Binder design notebook: a minibinder against an McjB C-terminal domain-containing protein

The target is the microcin J25-processing protein McjB C-terminal domain-containing protein from unclassified Pseudomonas; the sequence used may be one domain of it.

Target sequence: MSQRIIQQLSEGIEHGEILRSTYQELISTIERRRWAGACHSTAAVLYILLAEQGLGPTLCLGEVHSGNYRFDHSWVEVHGLIYDPAVGYPSEEGKTVSPPVFASASIEDGAPTHLRYGAPGTLAEDGHKVASRDLDEYSDSQPPEFEIWTVAEEIGDRLGMEIYCSELRQNYGAIRRELRGC

Starting binder, 68 residues: MTLIDRALAFGDEAYREAKEEGEDRIYNYEIEHEGLNDPFSVEVDLDSPDPFVVEFPSGFKIRRLSDN

Backbone model:
């Protein structure tokens, strides 16, 4: 069901096939690794993979509002559309804030997301720490089994790309997230 | 009622009780829930602009939007 909706959404978008295949492989990796609550890392991986494929993504950090609550979050933008698989996986037990977001739409039904990305607000302390780090510093703060460069290489290999974690780190290590709504 | 709705409702109640009856500034709760293997936590801070923060076992945190 969700794969069909992602495919339909991608058919209306420039570079839709690349966006779809990269996004779906990342979701598969999140599920396989039980990679819950990892929005900052998974957004960084998506950013790297889309940048390597020439799509000009932006790696964003900010507050997201959902009804009457808020959370600090990272996501990717391409040509003004939002790509956020991690919002579907806030916990290993599968409780969710929202279905994953592809091209600013819910992958559950294809409707525009109800989430307000980059809403006005102040990041919490943990969010400020993420904001203060480039990806090189950020990656050193993460568990080795979820290290973003290795995960990006693994996904790239599954997609048929010739990318290597040491070169990815050299090329993207100085990237800082772009703040939204702050 | 979703897990998030229950967590927010717990936080609202914990904040109200701490504000009315509490002697401390900060209160911490660990709450077991049938849908979780590990408890989620709530921290109330009476001096914070965020009345409480909910943290799930994965490290995911939510805060209620402040009223004006």
């Amino acid at each position: 069901m969700s794969q069909r909706i992602i495919q339909q959404l991608s058919e209306g978008i420039e570079h839709g096939e690349i966006l779809r295949s990269t996004y779906q492989e990342l979701i598969s990796t999140i599920e396989r690794r039980r990679w819950a609550g990892a929005c900052h890392s998974t957004a960084a991986v998506l950013y790297i993979l889309l940048a390597e494929q020439g799509l000009g993504p932006t790696l964003c950090l900010g507050e997201v509002h959902s009804g009457n609550y808020r959370f600090d979050h990272s996501w990717v933008e391409v040509h003004g559309l939002i790509y956020d698989p991690a919002v579907g996986y806030p916990s290993e037990e599968g409780k969710t804030v929202s279905p994953p977001v592809f091209a600013s739409a819910s992958i559950e039904d294809g409707a525009p997301t109800h989430l307000r990305y980059g809403a006005p607000g102040t990041l919490a302390e943990d969010g400020h720490k993420v904001a203060s780090r480039d990806l090189d510093e950020y990656s050193d703060s993460q568990p080795p089994e979820f290290e973003i460069w290795t995960v990006a290489e693994e996904i790239g290999d599954r997609l048929g790309m010739e990318i290597y974690c040491s070169e990815l780190r050299q090329n993207y290590g100085a990237i800082r997230r772009e703040l939204r709504g702050c | 009622m979703t897990l998030i709705d229950r967590a927010l409702a717990f936080g609202d109640e914990a904040y109200r009780e701490a504000k009315e009856e509490g002697e401390d500034r900060i209160y911490n709760y660990e709450i077991e829930h049938e849908g979780l293997n590990d408890p989620f936590s709530v921290e109330v801070d009476l001096d914070s602009p965020d009345p409480f923060v909910v943290e799930f076992p994965s490290g995911f945190k939510i805060r209620r939007l402040s009223d004006n």

Everything below, structures and outcomes alike, was computed rather than measured: the binding results are predictions based on how a model scored each interface.

1. Within the binder, the I62E change was predicted to decrease its affinity for the target by a wide margin. Position 62 lies on strand 4, the binder's last strand. In the starting design, Ile62 rested against two aromatic residues of the target, Tyr69 and Phe71. The model found no reliable placement for the Glu62 variant, so its new contacts could not be read. A likely reason is that a charged side chain is a poor replacement for a greasy one beside aromatic rings. The starting design stayed the best design so far.

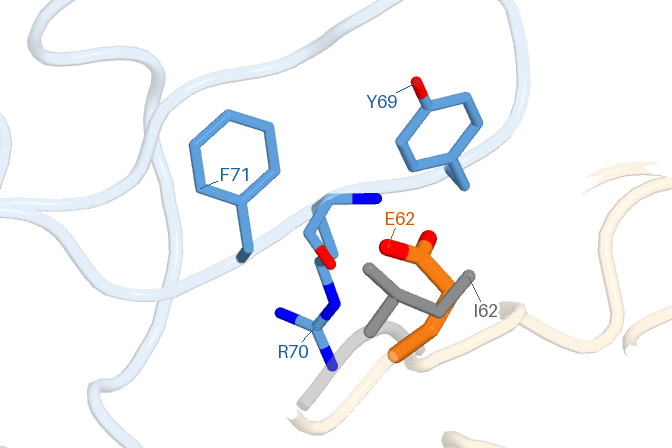
Close-up of I62E laid onto the earlier design's pose, with the old side chain in gray, the new one in orange and target residues Tyr69, Arg70 and Phe71 in blue. Only one of the repeated predictions is pictured each time, with dashes for its possible hydrogen bonds; the discussion ignores those that don't recur across predictions.

2. Basically, R63D and L65T, made together, pushed predicted binding sharply downward. Arg63 is on strand 4 and Leu65 in the loop just after it. Arg63 had paired with the target's acidic Glu63 and Asp72, although it also sat close to the target's Arg70, a like charge. Its backbone bonded to the backbone of Arg70, and its side chain to the backbone of Thr122. Leu65 had covered the target's His65, Asn68, Tyr69 and Arg70. The variant had no trustworthy pose. Putting Asp near Glu63 and Asp72 probably invited repulsion, but the smaller, more polar Thr65 may have hurt as well, and this round could not separate them. Neither change was kept.

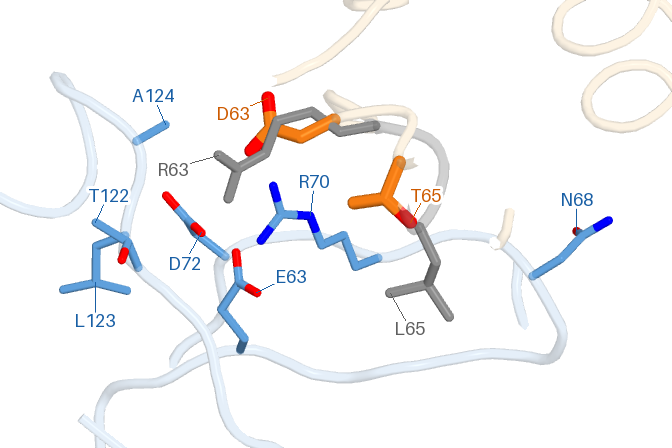
Close-up of R63D and L65T laid onto the earlier design's pose, with target residues Glu63, Asn68, Arg70, Asp72, Thr122, Leu123 and Ala124.

3. Adding D50Y to the binder was expected to make binding much weaker. Asp50 sits in a loop, where its negative charge formed a salt bridge with the target's Arg70. Tyr has no such charge to offer, and losing that pairing is the simplest explanation for the fall. The model could not place the variant with confidence, so whether Tyr50 found any other partner is unknown. Asp50 stayed in the best design so far.

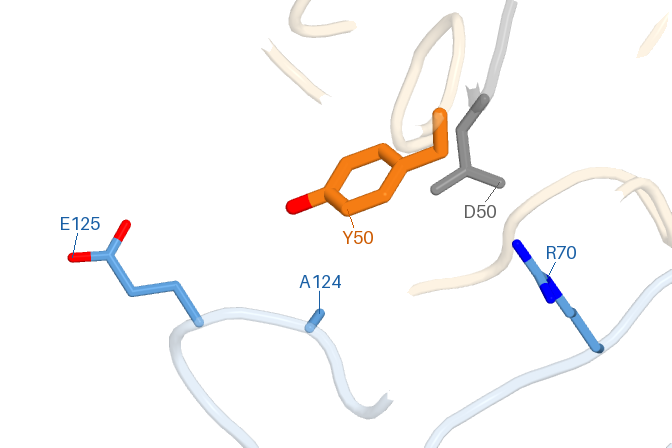
Close-up of D50Y, with target residues Arg70, Ala124 and Glu125.

4. Regarding the target, the R63E variant was modelled as a worse binder than the best design so far, though the drop was smaller than in the earlier rounds. Here position 63 was changed alone. Glu63 of the binder kept the backbone bond to the target's Arg70, still lay against that residue, and gained a salt bridge with it. It gave up the old pairings with the target's Glu63 and Asp72, and now carried the same charge as they do, which may explain why the new salt bridge did not pay. The binder also shifted, and Ser58 and Phe60 lost contacts with the target's Ala36 and Pro90, so the cause is not certain. Arg63 was retained for the time being.

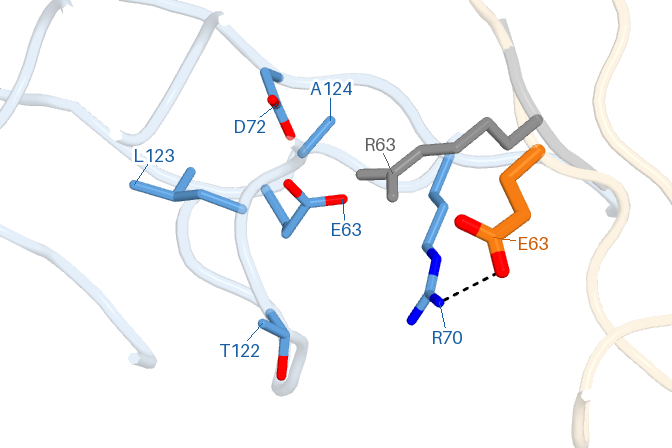
Close-up of R63E, with target residues Glu63, Arg70, Asp72, Thr122, Leu123 and Ala124.

5. Within the binder, the F60Y change was predicted to decrease its affinity for the target, and by a lot. Phe60, on strand 4, had nestled against the target's Phe71, Pro90 and Val97, a largely nonpolar group. Tyr is nearly the same side chain with a hydroxyl added. That polar group may be unwelcome in such greasy surroundings, but no dependable pose was available to check this. Phe60 stayed.

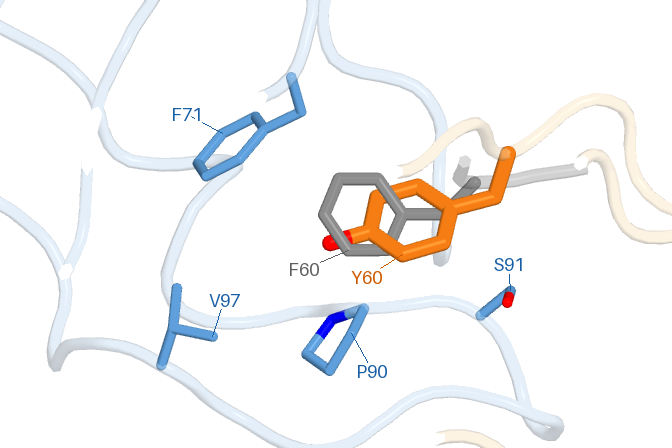
Close-up of F60Y, with target residues Phe71, Pro90, Ser91 and Val97.

6. Basically, T2S and R63V together pushed predicted binding strongly upward. Residue 2, in a loop near the start of the chain, had no steady contact with the target before or after. At position 63, Val kept the backbone bond to the target's Arg70 and still lay against it, while the old salt bridges to the target's Glu63 and Asp72 disappeared. The binder shifted, and two contacts elsewhere were lost: Ser58 with the target's Ala36, and Lys61 with its Asp126. An uncharged side chain avoids repelling either Arg70 or the nearby acids, which may be why Val did well where Glu did not. Still, the two changes were never tested apart. Both were carried forward in the new best design so far.

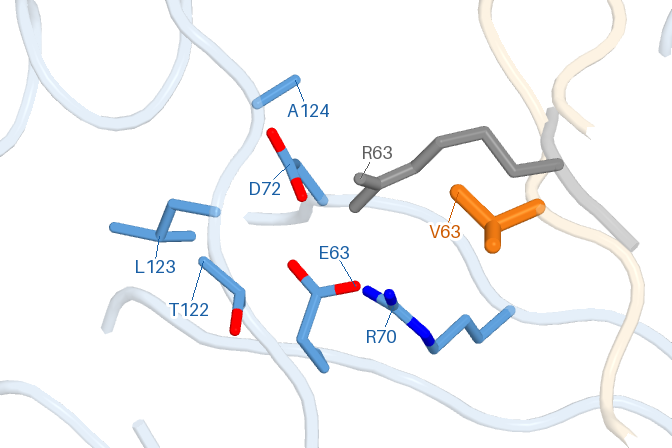
Close-up of R63V, with target residues Glu63, Arg70, Asp72, Thr122, Leu123 and Ala124.

7. Adding F60L to the binder was expected to make binding much weaker. In the best design so far, Phe60 touched the target's Phe71 and Val97. Leu is also greasy, but it is smaller and has no aromatic ring. Together with the F60Y result, this suggests that the site needs a side chain both aromatic and free of polar groups. The variant's pose was too uncertain to show what Leu60 touched. Phe60 was kept again.

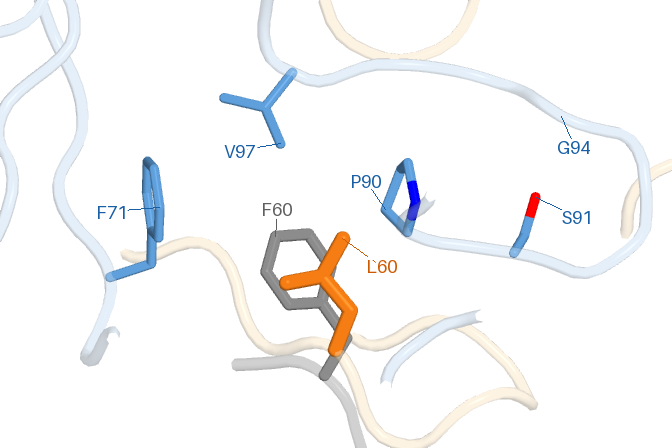
Close-up of F60L, with target residues Phe71, Pro90, Ser91, Gly94 and Val97.

8. Regarding the target, the P39S variant was modelled as a better binder than the best design so far, a plain gain. Position 39 is on strand 2, and neither Pro39 nor Ser39 had a steady contact with the target. The contacts therefore do not explain the improvement. An effect within the binder itself is possible, since Pro restricts the backbone and Ser does not, but nothing here tests that. P39S was carried forward, joining T2S and R63V.

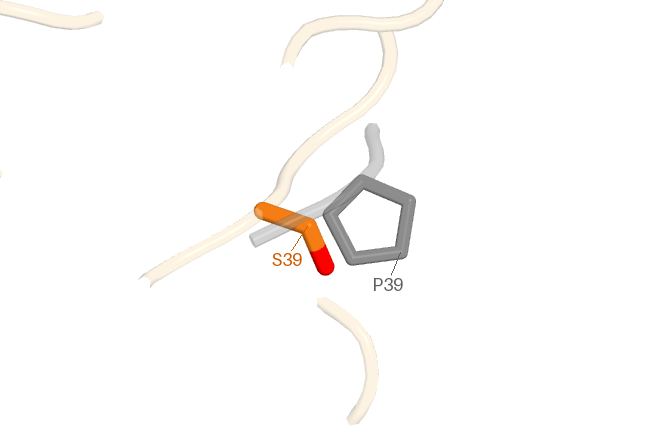
Close-up of P39S, where no target residue is close enough to be drawn.

9. Within the binder, the paired changes F56M and L65F were predicted to decrease its affinity for the target greatly. Phe56, on strand 3, made no steady contact with the target. Leu65 was much busier: its side chain lay over the target's His65, Asn68, Tyr69 and Arg70, and its backbone bonded to the backbone of Asn68. With no reliable pose for the variant, the loss could not be assigned to either position. Phe56 and Leu65 both stayed.

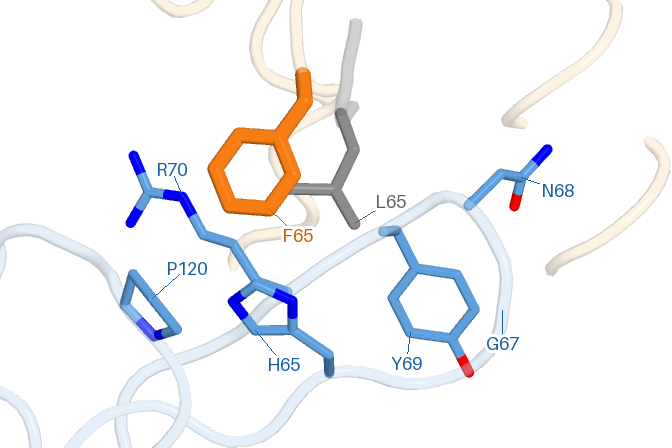
Close-up of L65F laid onto the earlier design's pose, with target residues His65, Gly67, Asn68, Tyr69, Arg70 and Pro120.

10. Basically, D38Y and V42I, introduced together, pushed predicted binding nowhere. Both positions are on strand 2. Asp38 had only grazed the target's Glu93, while Tyr38 lay more firmly against it. Residue 42 had no steady contact in either version. The extra contact at Glu93 brought no visible return, perhaps because it lies at the margin of the interface, though an opposing effect from V42I cannot be excluded. Neither change was carried forward.

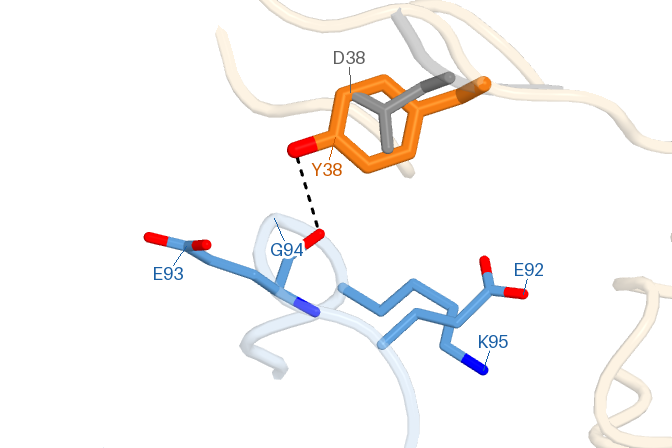
Close-up of D38Y, with target residues Glu92, Glu93, Gly94 and Lys95.

11. Adding L8F and P57M to the binder was expected to make binding much weaker. Leu8, on helix 1, rested against the target's Tyr69, and Phe8 did the same. Pro57, in a loop, had no steady contact, and neither did Met57. The listed contacts were thus unchanged and do not account for the loss. Phe8 is bulkier than Leu8 and may have fitted less well, but P57M could equally be responsible. Leu8 and Pro57 remained.

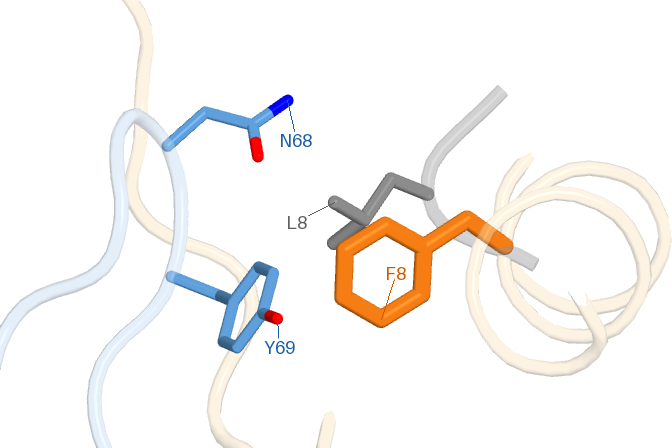
Close-up of L8F, with target residues Asn68 and Tyr69.

12. Regarding the target, the variant carrying I4Y and S58V was modelled as a much worse binder than the best design so far. Ile4, on helix 1, sat against the target's Tyr69 and Val97. Ser58, in a loop, made only slight contact with the target's Pro90, Ser91 and Glu93. No convincing pose emerged for the pair. Tyr is larger and more polar than Ile, which may not suit the space beside Tyr69 and Val97, but the share owed to S58V is unknown. Both original residues were kept.

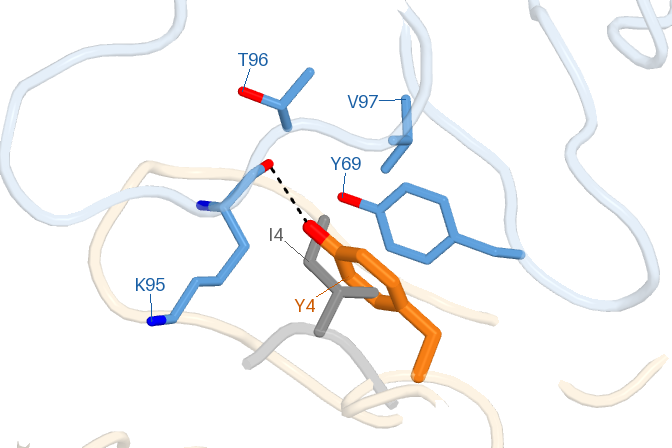
Close-up of I4Y, with target residues Tyr69, Lys95, Thr96 and Val97.

13. Within the binder, the L65Q change was predicted to decrease its affinity for the target severely. This time position 65 was changed alone, and the pose could be read. Gln65 kept the backbone bond to the target's Asn68 and still touched Asn68, Tyr69 and Arg70. Its side chain gained a hydrogen bond to the backbone of the target's Gly67, but contact with His65 was lost. The new bond apparently did not repay the cost of swapping a greasy side chain for a polar one. Leu65 stayed.

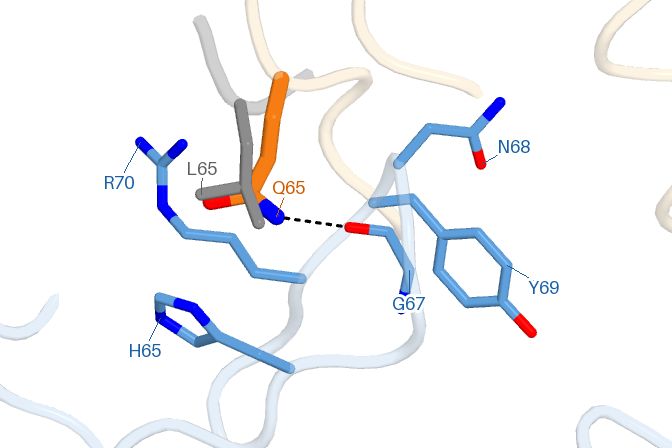
Close-up of L65Q, with target residues His65, Gly67, Asn68, Tyr69 and Arg70.

14. Basically, L65F pushed predicted binding sharply downward. Phe65 kept every contact Leu65 had made, with the target's His65, Asn68, Tyr69 and Arg70, including the backbone bond to Asn68. Elsewhere, Ser58 regained its contacts with the target's Ala36 and Pro90, and Lys61 its salt bridge with Asp126. By contacts alone this looked no poorer, so they do not explain the result; the larger ring may simply fit less comfortably. The round did show that L65F needs no partner change to do harm. Leu65 was kept.

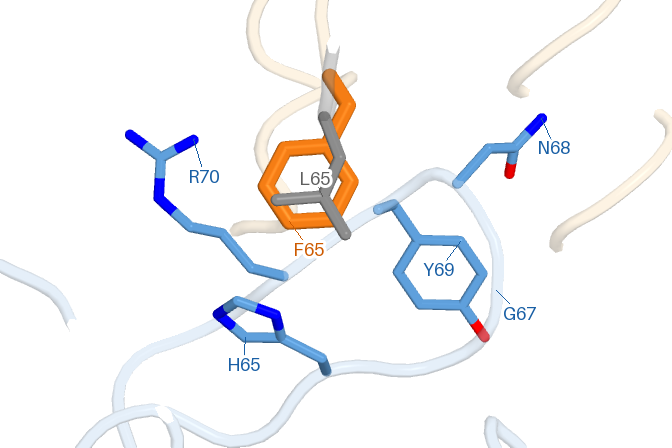
Close-up of L65F, with target residues His65, Gly67, Asn68, Tyr69 and Arg70.

15. Adding I62M and V63N to the binder was expected to make binding much weaker. Met62 still rested against the target's Tyr69, as Ile62 had. Asn63 kept both the backbone bond to the target's Arg70 and the contact with it. Asp38 and Ser58 even gained contacts, with Glu93, Ala36 and Pro90 of the target. The contacts again fail to explain the drop. Asn is polar where Val is not, which might matter, but I62M was present too. Ile62 and Val63 stayed.

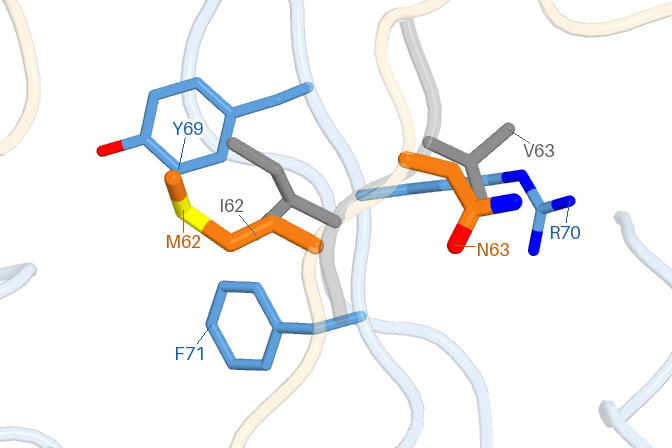
Close-up of V63N and I62M, with target residues Tyr69, Arg70 and Phe71.

16. Regarding the target, the variant with D50G and F56Y was modelled as a far worse binder than the best design so far. Gly50 has no side chain with which to keep the salt bridge to the target's Arg70, and that loss is a reasonable suspect, in line with D50Y. Phe56 had no steady contact with the target, so any effect of F56Y would probably be indirect. The pose was unreliable, and the two changes were not separated. Asp50 and Phe56 were retained.

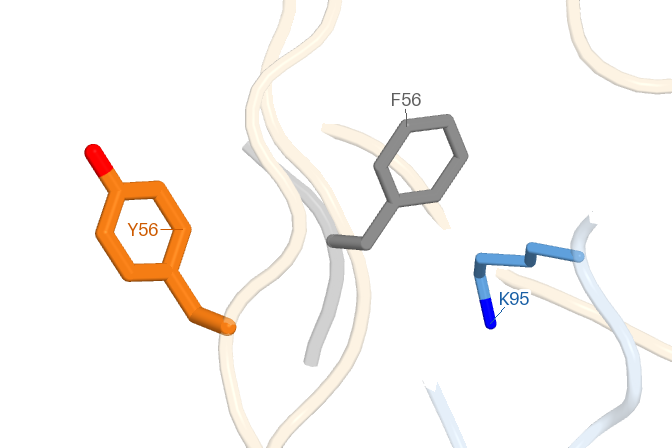
Close-up of F56Y laid onto the earlier design's pose, with target residue Lys95.

17. Within the binder, F56Y and R64H together were predicted to decrease its affinity for the target by a large amount. Arg64, on strand 4, lay against the target's Asn68, whereas Phe56 again had no steady contact. His is shorter than Arg and may reach Asn68 less well, but the model gave no pose firm enough to confirm it, and F56Y may have contributed. Neither change was kept.

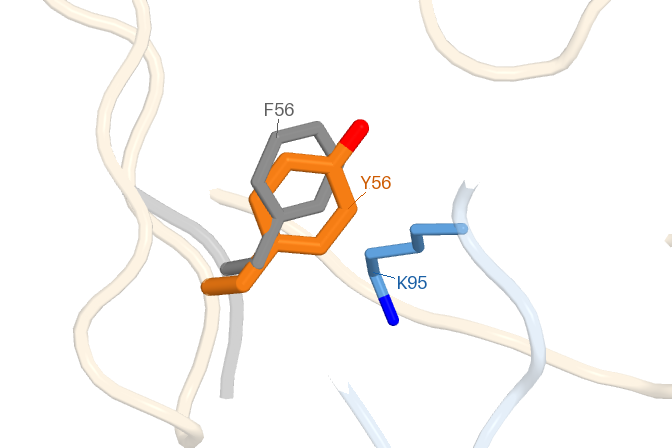
Close-up of F56Y laid onto the earlier design's pose, with target residue Lys95.

The best design overall was the one reached in round 8, carrying T2S, R63V and P39S. It was predicted to bind far better than the starting design.

Final binder: MSLIDRALAFGDEAYREAKEEGEDRIYNYEIEHEGLNDSFSVEVDLDSPDPFVVEFPSGFKIVRLSDN

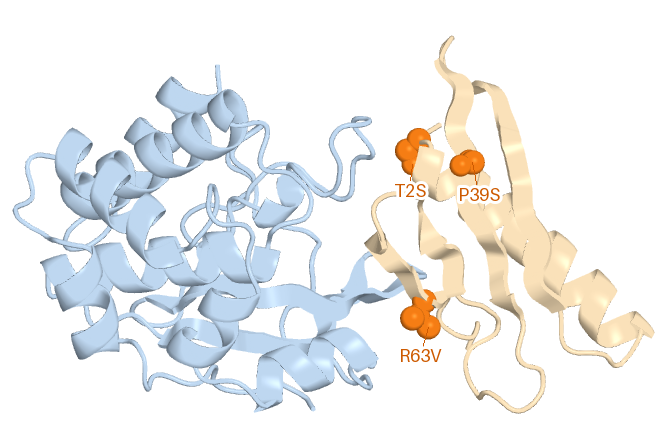
The whole final complex, with the target in pale blue, the binder in pale orange and the side chains that differ from the start as orange spheres.

What this target wants from a binder, as far as the predictions go, is a greasy strand 4 with one well-placed negative charge nearby. Position 60 carries much of the interface and favors Phe, against the target's Phe71, Pro90 and Val97; both Tyr and Leu were predicted to be much worse. Position 62 favors Ile beside Tyr69, and a charge there should be avoided. Position 65 favors Leu over His65, Asn68, Tyr69 and Arg70; neither polar Gln nor bulkier Phe was tolerated.

Position 63 sits between the target's Arg70 and its acidic Glu63 and Asp72. The predictions favor small, nonpolar Val there over Arg, although T2S came with it, and Glu did worse than Arg. Position 50 favors Asp, which pairs with Arg70.

Other lessons are less certain because changes came in pairs. Ile4 and Leu8 on helix 1, resting against Tyr69, are probably best left alone, as are Arg64 and the non-contacting Phe56. Position 38, at the edge near Glu93, offered no gain from a larger side chain. P39S helped without touching the target, a reminder that contacts are only part of the story: several variants kept or gained contacts and were still predicted to bind far less well.